A binder for EspC, an excreted virulence factor from Pseudonocardiaceae, has to cover a long, mostly helical surface of mixed chemistry. Alanines, leucines and aromatic rings lie among polar and charged groups, so the problem is to bury the nonpolar surface without cutting its neighbours off from water or hydrogen-bond partners.

Target sequence: MSLDELHRLLAAVHSGMADARAHFDRARGLLQESRRAIVDAQAQAQPWLPPQLANAFDQLDTQTGRLDNADELLNRYEARL

Starting design, a two-helix minibinder of 71 residues: MEEIEEELIEELRELRKEIVEIISILTDLIKELSNSKSPNANPGKIRKAIAAIQEVIASLKEALKDLDELD

Folding the sequences together gives this model.
Amino acid sequence: MSLDELHRLLAAVHSGMADARAHFDRARGLLQESRRAIVDAQAQAQPWLPPQLANAFDQLDTQTGRLDNADELLNRYEARL
Amino acid sequence: MEEIEEELIEELRELRKEIVEIISILTDLIKELSNSKSPNANPGKIRKAIAAIQEVIASLKEALKDLDELD
């Protein structure tokens, strides 16, 4: 594999990871919108939220961290070239 | 160097697996909201919440496609 081919591969990985991160950001914003709609639907002083909603937020945050770790690994690999 | 590549590949594989799990959680959430019999809740606003969750699922499926292309 030539150095030029390696650079193109790494750029493609960076681009794909950035696109995935953008979808995570969008997903989190939409999930916040859904939470607001569920609360608004109840119109009560003590609205109930399904536990699956909190679980989904937690998982999104955890997987965002995993994506950050992957990006750091990629940067470390590139620094050693 | 193969160790960093292997670690990166494993992180991305785990990420794809966990995205599938999040989609499963959101699917269960939609079922919960759709099957609720206890309607202190406005049905129109519940449908709006379900629609937003469906959009979350769609966005996560796009992320899966992006990650699948990295293989």

All structures and outcomes here were computed by a structure prediction model, and real binding may differ. Each trial mutated the working design, the highest ranked up to that point. Residues belong to the binder unless assigned to the target.

## Trial 1: positions 1 and 25

Met1 to Tyr with Ile25 to Asn ranked lower than the start. Residue 1 moved from target Arg80 to Tyr77. Ile25 had rested against target Gln52 and Ala56, whereas asparagine only grazed that area, suggesting a loss of useful nonpolar cover.

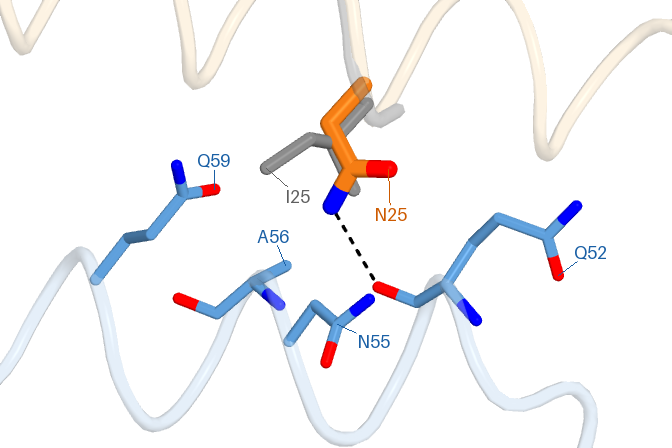
Ile25 to Asn near target Gln52 and Ala56, with the old side chain gray, the new one orange and target residues blue. Here and below, any dashes link polar atoms that lie close in one sampled model; some don't hold up in repeat predictions, and the text doesn't count them.

## Trial 2: positions 15 and 62

Leu15 to Phe with Glu62 to Gln was predicted to be damaging. Phenylalanine kept leucine's target neighbours, Phe24, Gln63, Arg66 and Leu67, and Gln62 still met target His23. Met1 lost target Arg80, but the contacts offered little explanation.

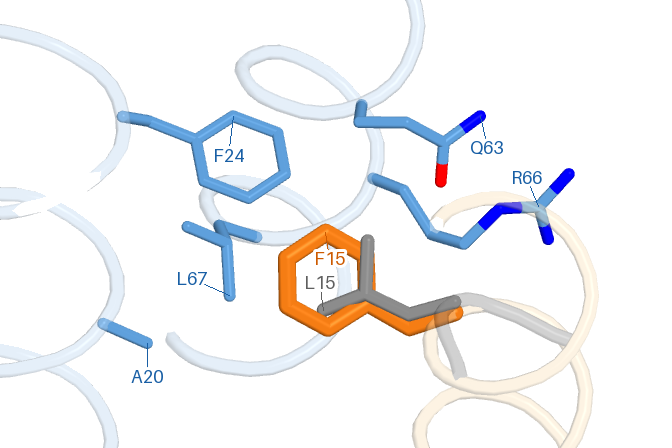
Leu15 to Phe among target Phe24, Gln63, Arg66 and Leu67.

## Trial 3: positions 59 and 60

Ser59 to Pro and Leu60 to Tyr made binding less likely, by the model. Tyrosine added a hydrogen bond to target Gln63, but serine's bond to the target His23 backbone disappeared. Proline, lacking a backbone amide hydrogen, may also have strained the second helix.

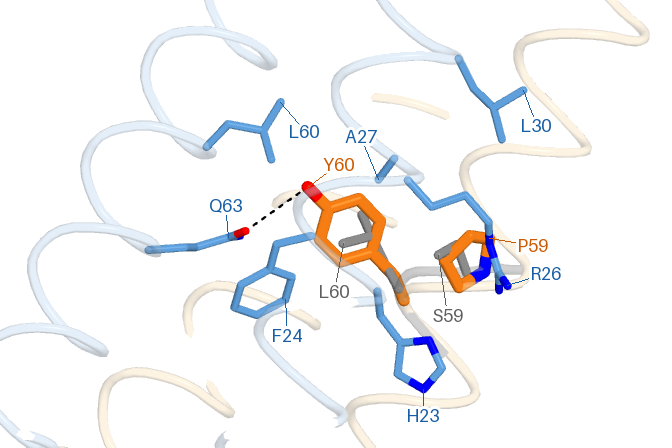
Ser59 to Pro and Leu60 to Tyr near target His23, Phe24 and Gln63.

## Trial 4: positions 14 and 49

Glu14 to Arg with Ala49 to Asp ranked far lower, and the model could not place the binder reliably. Glu14 had touched target Arg66, while Ala49 sat against target Ser34 and Ile38, where a larger, charged group may have been hard to bury.

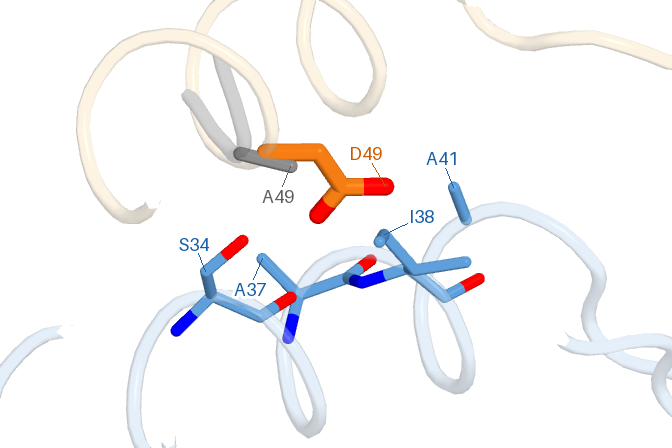
Ala49 to Asp, overlaid on the earlier pose, near target Ser34 and Ile38.

## Trial 5: positions 15 and 63

Leu15 to Ile with Ala63 to Pro lowered the ranking. Both positions lost target Phe24, and residue 15 also lost target Gln63. Isoleucine's different branching and a proline within the helix were both plausible causes.

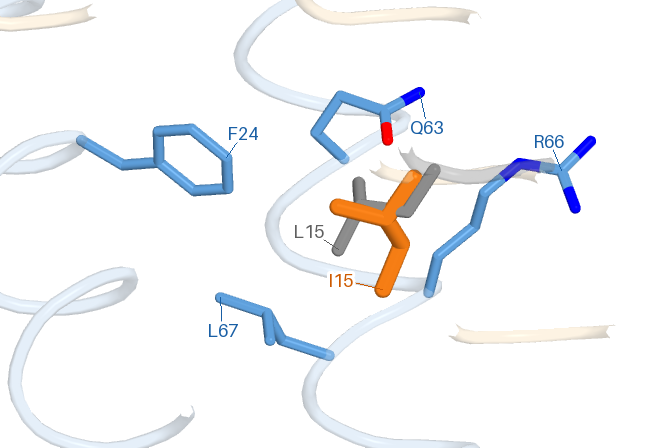
Leu15 to Ile beside target Phe24, Gln63, Arg66 and Leu67.

## Trial 6: positions 36 and 66

Ser36 to Phe with Asp66 to Thr was predicted to be advantageous, and both entered the working design. The loop serine had no steady partner, whereas phenylalanine reached target Gln42 and Trp48. Threonine settled against target Gly16, giving up a hydrogen bond to target His23 but removing a negative charge beside target Asp19. Added burial, reduced repulsion or both could explain the gain.

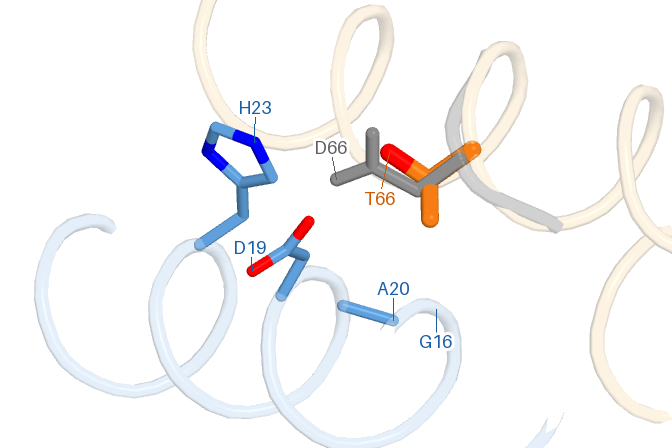
Asp66 to Thr near target Gly16, Asp19 and His23.

## Trial 7: positions 11 and 46

Glu11 to Val with Ile46 to Leu ranked below the new working design. Residue 46 still touched target Ala41, so the likelier cost was Glu11's salt bridge to target Arg66, along with Leu8's contacts with target Leu73 and Leu74.

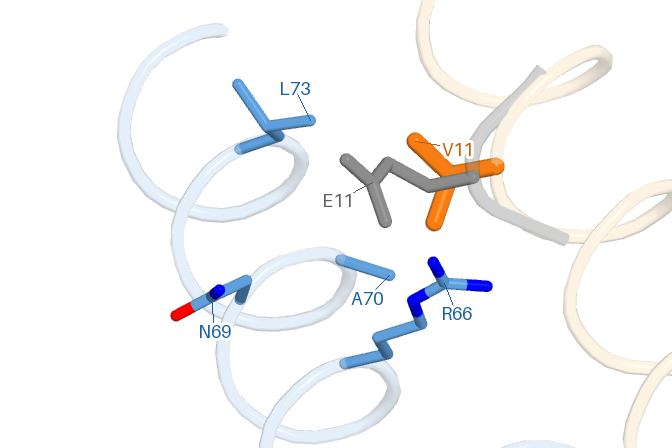
Glu11 to Val near target Arg66 and Ala70.

## Trial 8: positions 36 and 67

Phe36 to Tyr with Leu67 to Phe was less likely to bind, by the model. Tyr36 remained against target Gln42 and Trp48, and Phe67 against target Ala20. These unchanged partners left the decline unexplained.

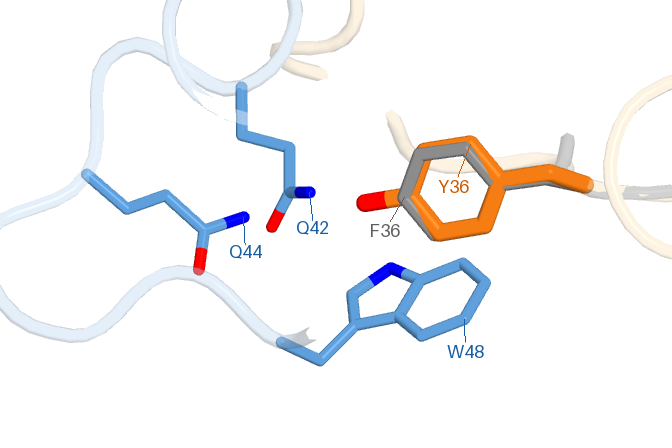
Phe36 to Tyr beside target Gln42 and Trp48.

## Trial 9: positions 33 and 59

Leu33 to Phe with Ser59 to Ala was predicted to be severely damaging. Residue 33 kept target Ile38, but alanine could not replace serine's hydrogen bond to the target His23 backbone. That loss echoed trial 3, although the bulkier ring may have contributed, since Asn42 also stopped packing against target Ala41.

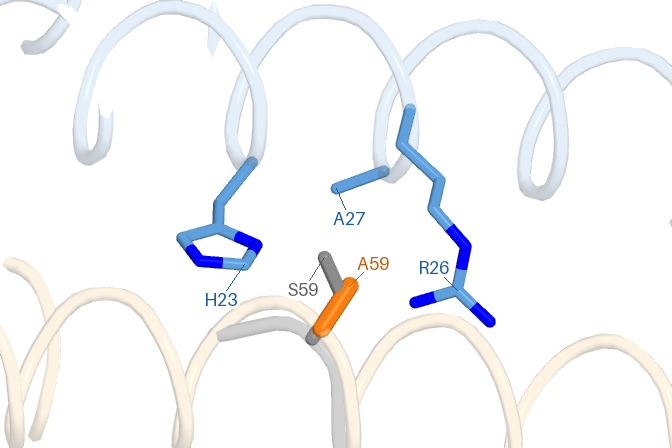
Ser59 to Ala near target His23, Arg26 and Ala27.

## Trial 10: positions 56 and 63

Val56 to Ile with Ala63 to Tyr ranked lower. Isoleucine retained target Ala27, Leu30 and Leu31, while tyrosine lost target Phe24. Far away, Ile4 and Leu8 lost target Leu73, as though the added bulk had shifted the binder.

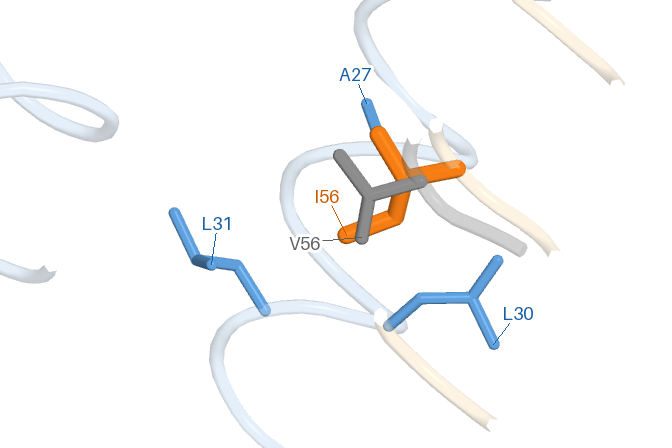
Val56 to Ile beside target Ala27, Leu30 and Leu31.

## Trial 11: positions 4 and 63

Ile4 to Glu with Ala63 to Gln was predicted to be damaging. Residue 4 exchanged packing against target Leu73, Tyr77 and Arg80 for a salt bridge to that arginine, perhaps a poor trade. Gln63 kept alanine's partners, though packing thinned elsewhere.

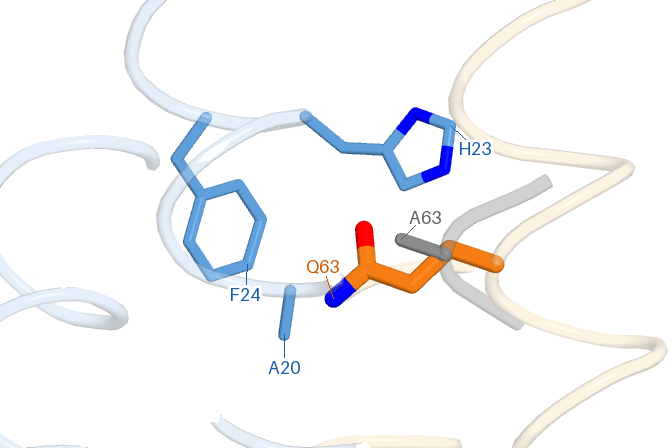
Ala63 to Gln near target Ala20, His23 and Phe24.

## Trial 12: positions 11 and 15

Glu11 to Thr and Leu15 to Arg reduced the modelled likelihood of binding. Residue 11 lost its salt bridge, and Arg15 brought positive charge beside target Arg66 while losing target Phe24 and Leu67. A new bridge from Glu18 to target Arg66 apparently did not compensate.

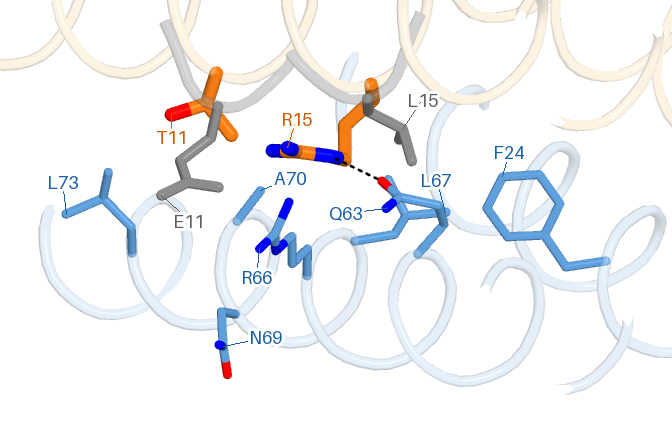
Glu11 to Thr and Leu15 to Arg around target Phe24, Arg66 and Ala70.

## Trial 13: positions 11 and 63

Glu11 to Gln with Ala63 to Arg ranked far lower. The salt bridge to target Arg66 became a hydrogen bond, while Arg63 left target Phe24 and reached the target Gly16 backbone. Packing on target Leu73 and Leu74 also vanished, suggesting a disturbance along the interface.

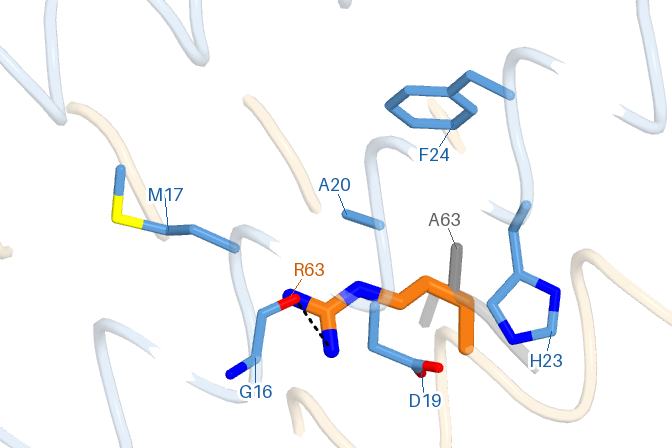
Ala63 to Arg near target Gly16, Ala20, His23 and Phe24.

## Trial 14: positions 49 and 63

Ala49 to Tyr with Ala63 to Gln was far less likely to bind, by the model, and gave no trustworthy arrangement of the complex. Gln63 had accompanied a milder decline in trial 11, so suspicion fell on tyrosine crowding target Ser34 and Ile38.

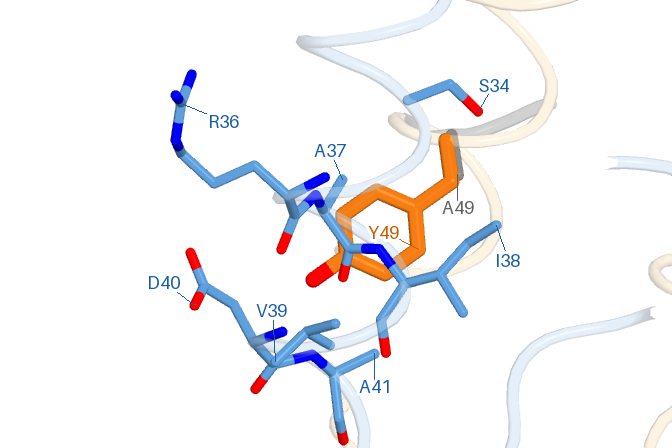
Ala49 to Tyr, overlaid on the earlier pose, near target Ser34, Ala37 and Ile38.

## Trial 15: positions 14 and 56

Glu14 to Arg with Val56 to Thr ranked higher, and both were carried forward. Arg14 lay against target Arg66 despite their like charges, and Thr56 kept target Ala27 but lost target Leu30 and Leu31. These contacts did not explain the gain, but the result pointed to Asp49 as the likelier problem in trial 4.

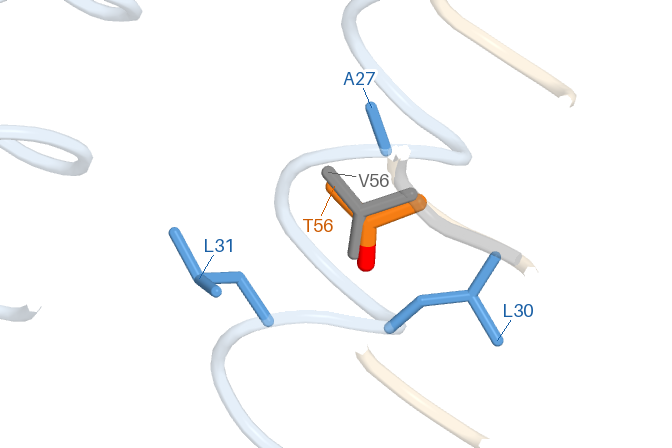
Val56 to Thr beside target Ala27, Leu30 and Leu31.

## Trial 16: positions 11 and 15

Glu11 to Asp with Leu15 to Gln was predicted to be damaging. Aspartate kept the charge but lost the bridge to target Arg66, probably for lack of reach. Gln15 hydrogen-bonded to target Gln63, yet put a polar amide beside the target's nonpolar Phe24 and Leu67.

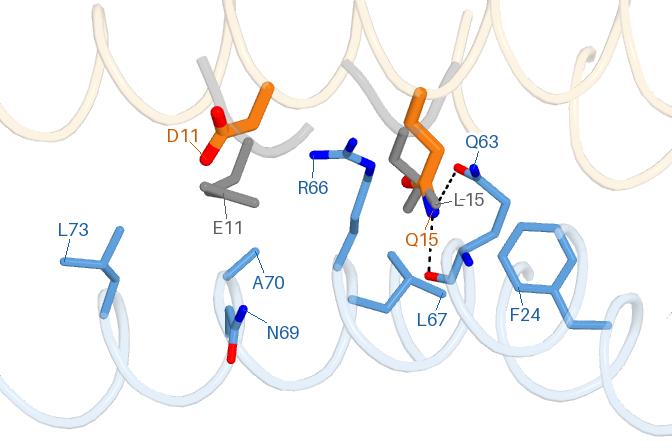
Glu11 to Asp and Leu15 to Gln near target Phe24, Gln63 and Arg66.

## Trial 17: positions 22 and 53

Ile22 to Gly with Ile53 to Asp was more likely to bind, by the model, and became the working design. Asp53 replaced nonpolar contact with a hydrogen bond to target Ser34, a natural partner for a carboxylate. Glycine gave up packing on target Gln59 and Leu60, but Ile19 reached target Gln63 and Glu18 formed a salt bridge with target Arg66. Removing bulk may have let the first helix resettle, though neither mutation was tested alone.

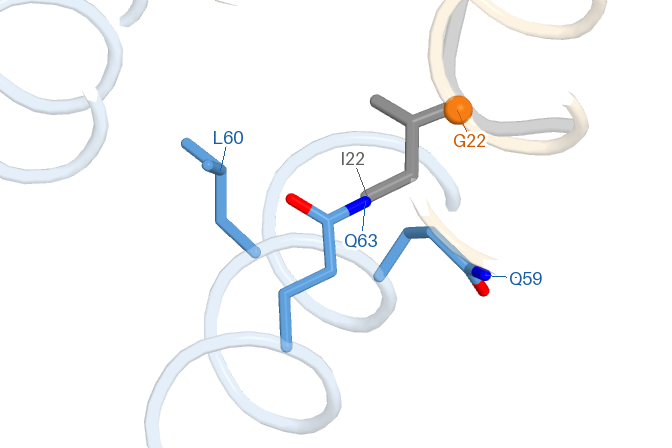
Ile22 to Gly near target Gln59, Leu60 and Gln63.

## Trial 18: positions 5 and 15

Glu5 to Ala with Leu15 to Arg ranked far lower. Residue 5 had no lasting target contact before or after. Arg15 lost target Phe24, Gln63 and Leu67 and sat beside target Arg66, making lost packing and repulsion the likely causes, perhaps compounded by nearby Arg14.

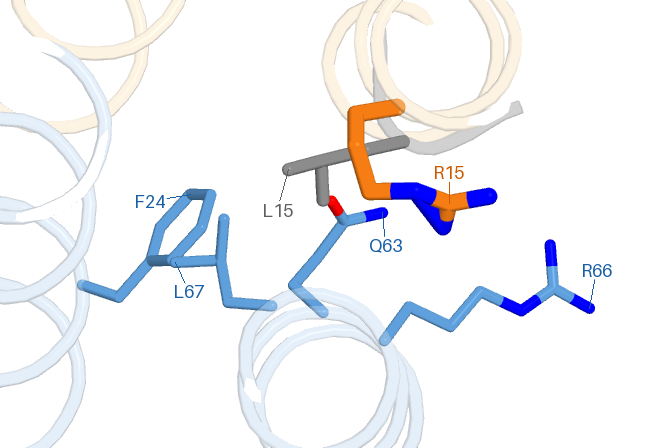
Leu15 to Arg among target Phe24, Gln63, Arg66 and Leu67.

## The resulting design

The best design came from trial 17 and ranked far higher than the start, with a confidently predicted interface. It carried Glu14 to Arg, Ile22 to Gly, Ser36 to Phe, Ile53 to Asp, Val56 to Thr and Asp66 to Thr.

Final sequence: MEEIEEELIEELRRLRKEIVEGISILTDLIKELSNFKSPNANPGKIRKAIAADQETIASLKEALKTLDELD

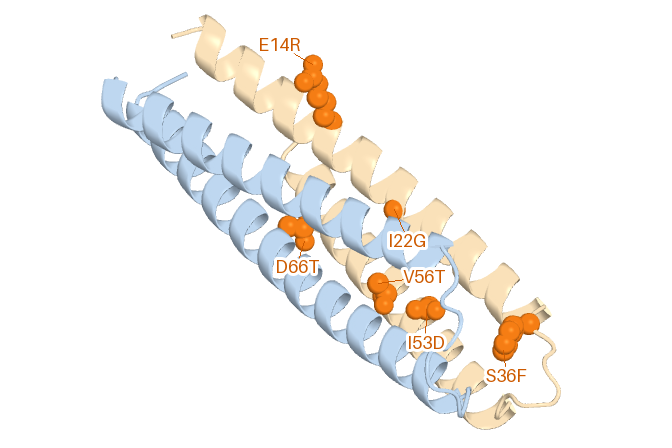
The final complex, with the target pale blue, the binder pale orange and mutated side chains as orange spheres.

Because mutations came in pairs, preferences at single positions remained inferences. Along the first helix, the predictions favored nonpolar Ile4 and Ile25, leucine at 15 against target Phe24 and Leu67, and glutamate at 11, with the charge and length to reach target Arg66. In the loop, they favored phenylalanine at 36 against target Trp48. Along the second helix, they favored small alanines at 49 and 63, serine at 59 for the target His23 backbone, and neutral threonine at 66 near target Asp19. Gly22 with Asp53, a hydrogen-bond acceptor for target Ser34, and Arg14 with Thr56 were favored as pairs.

The predictions argued against helical prolines, larger residues at 49 or 63, polar or differently shaped residues at 15, and giving up the polar contacts of Glu11 or Ser59.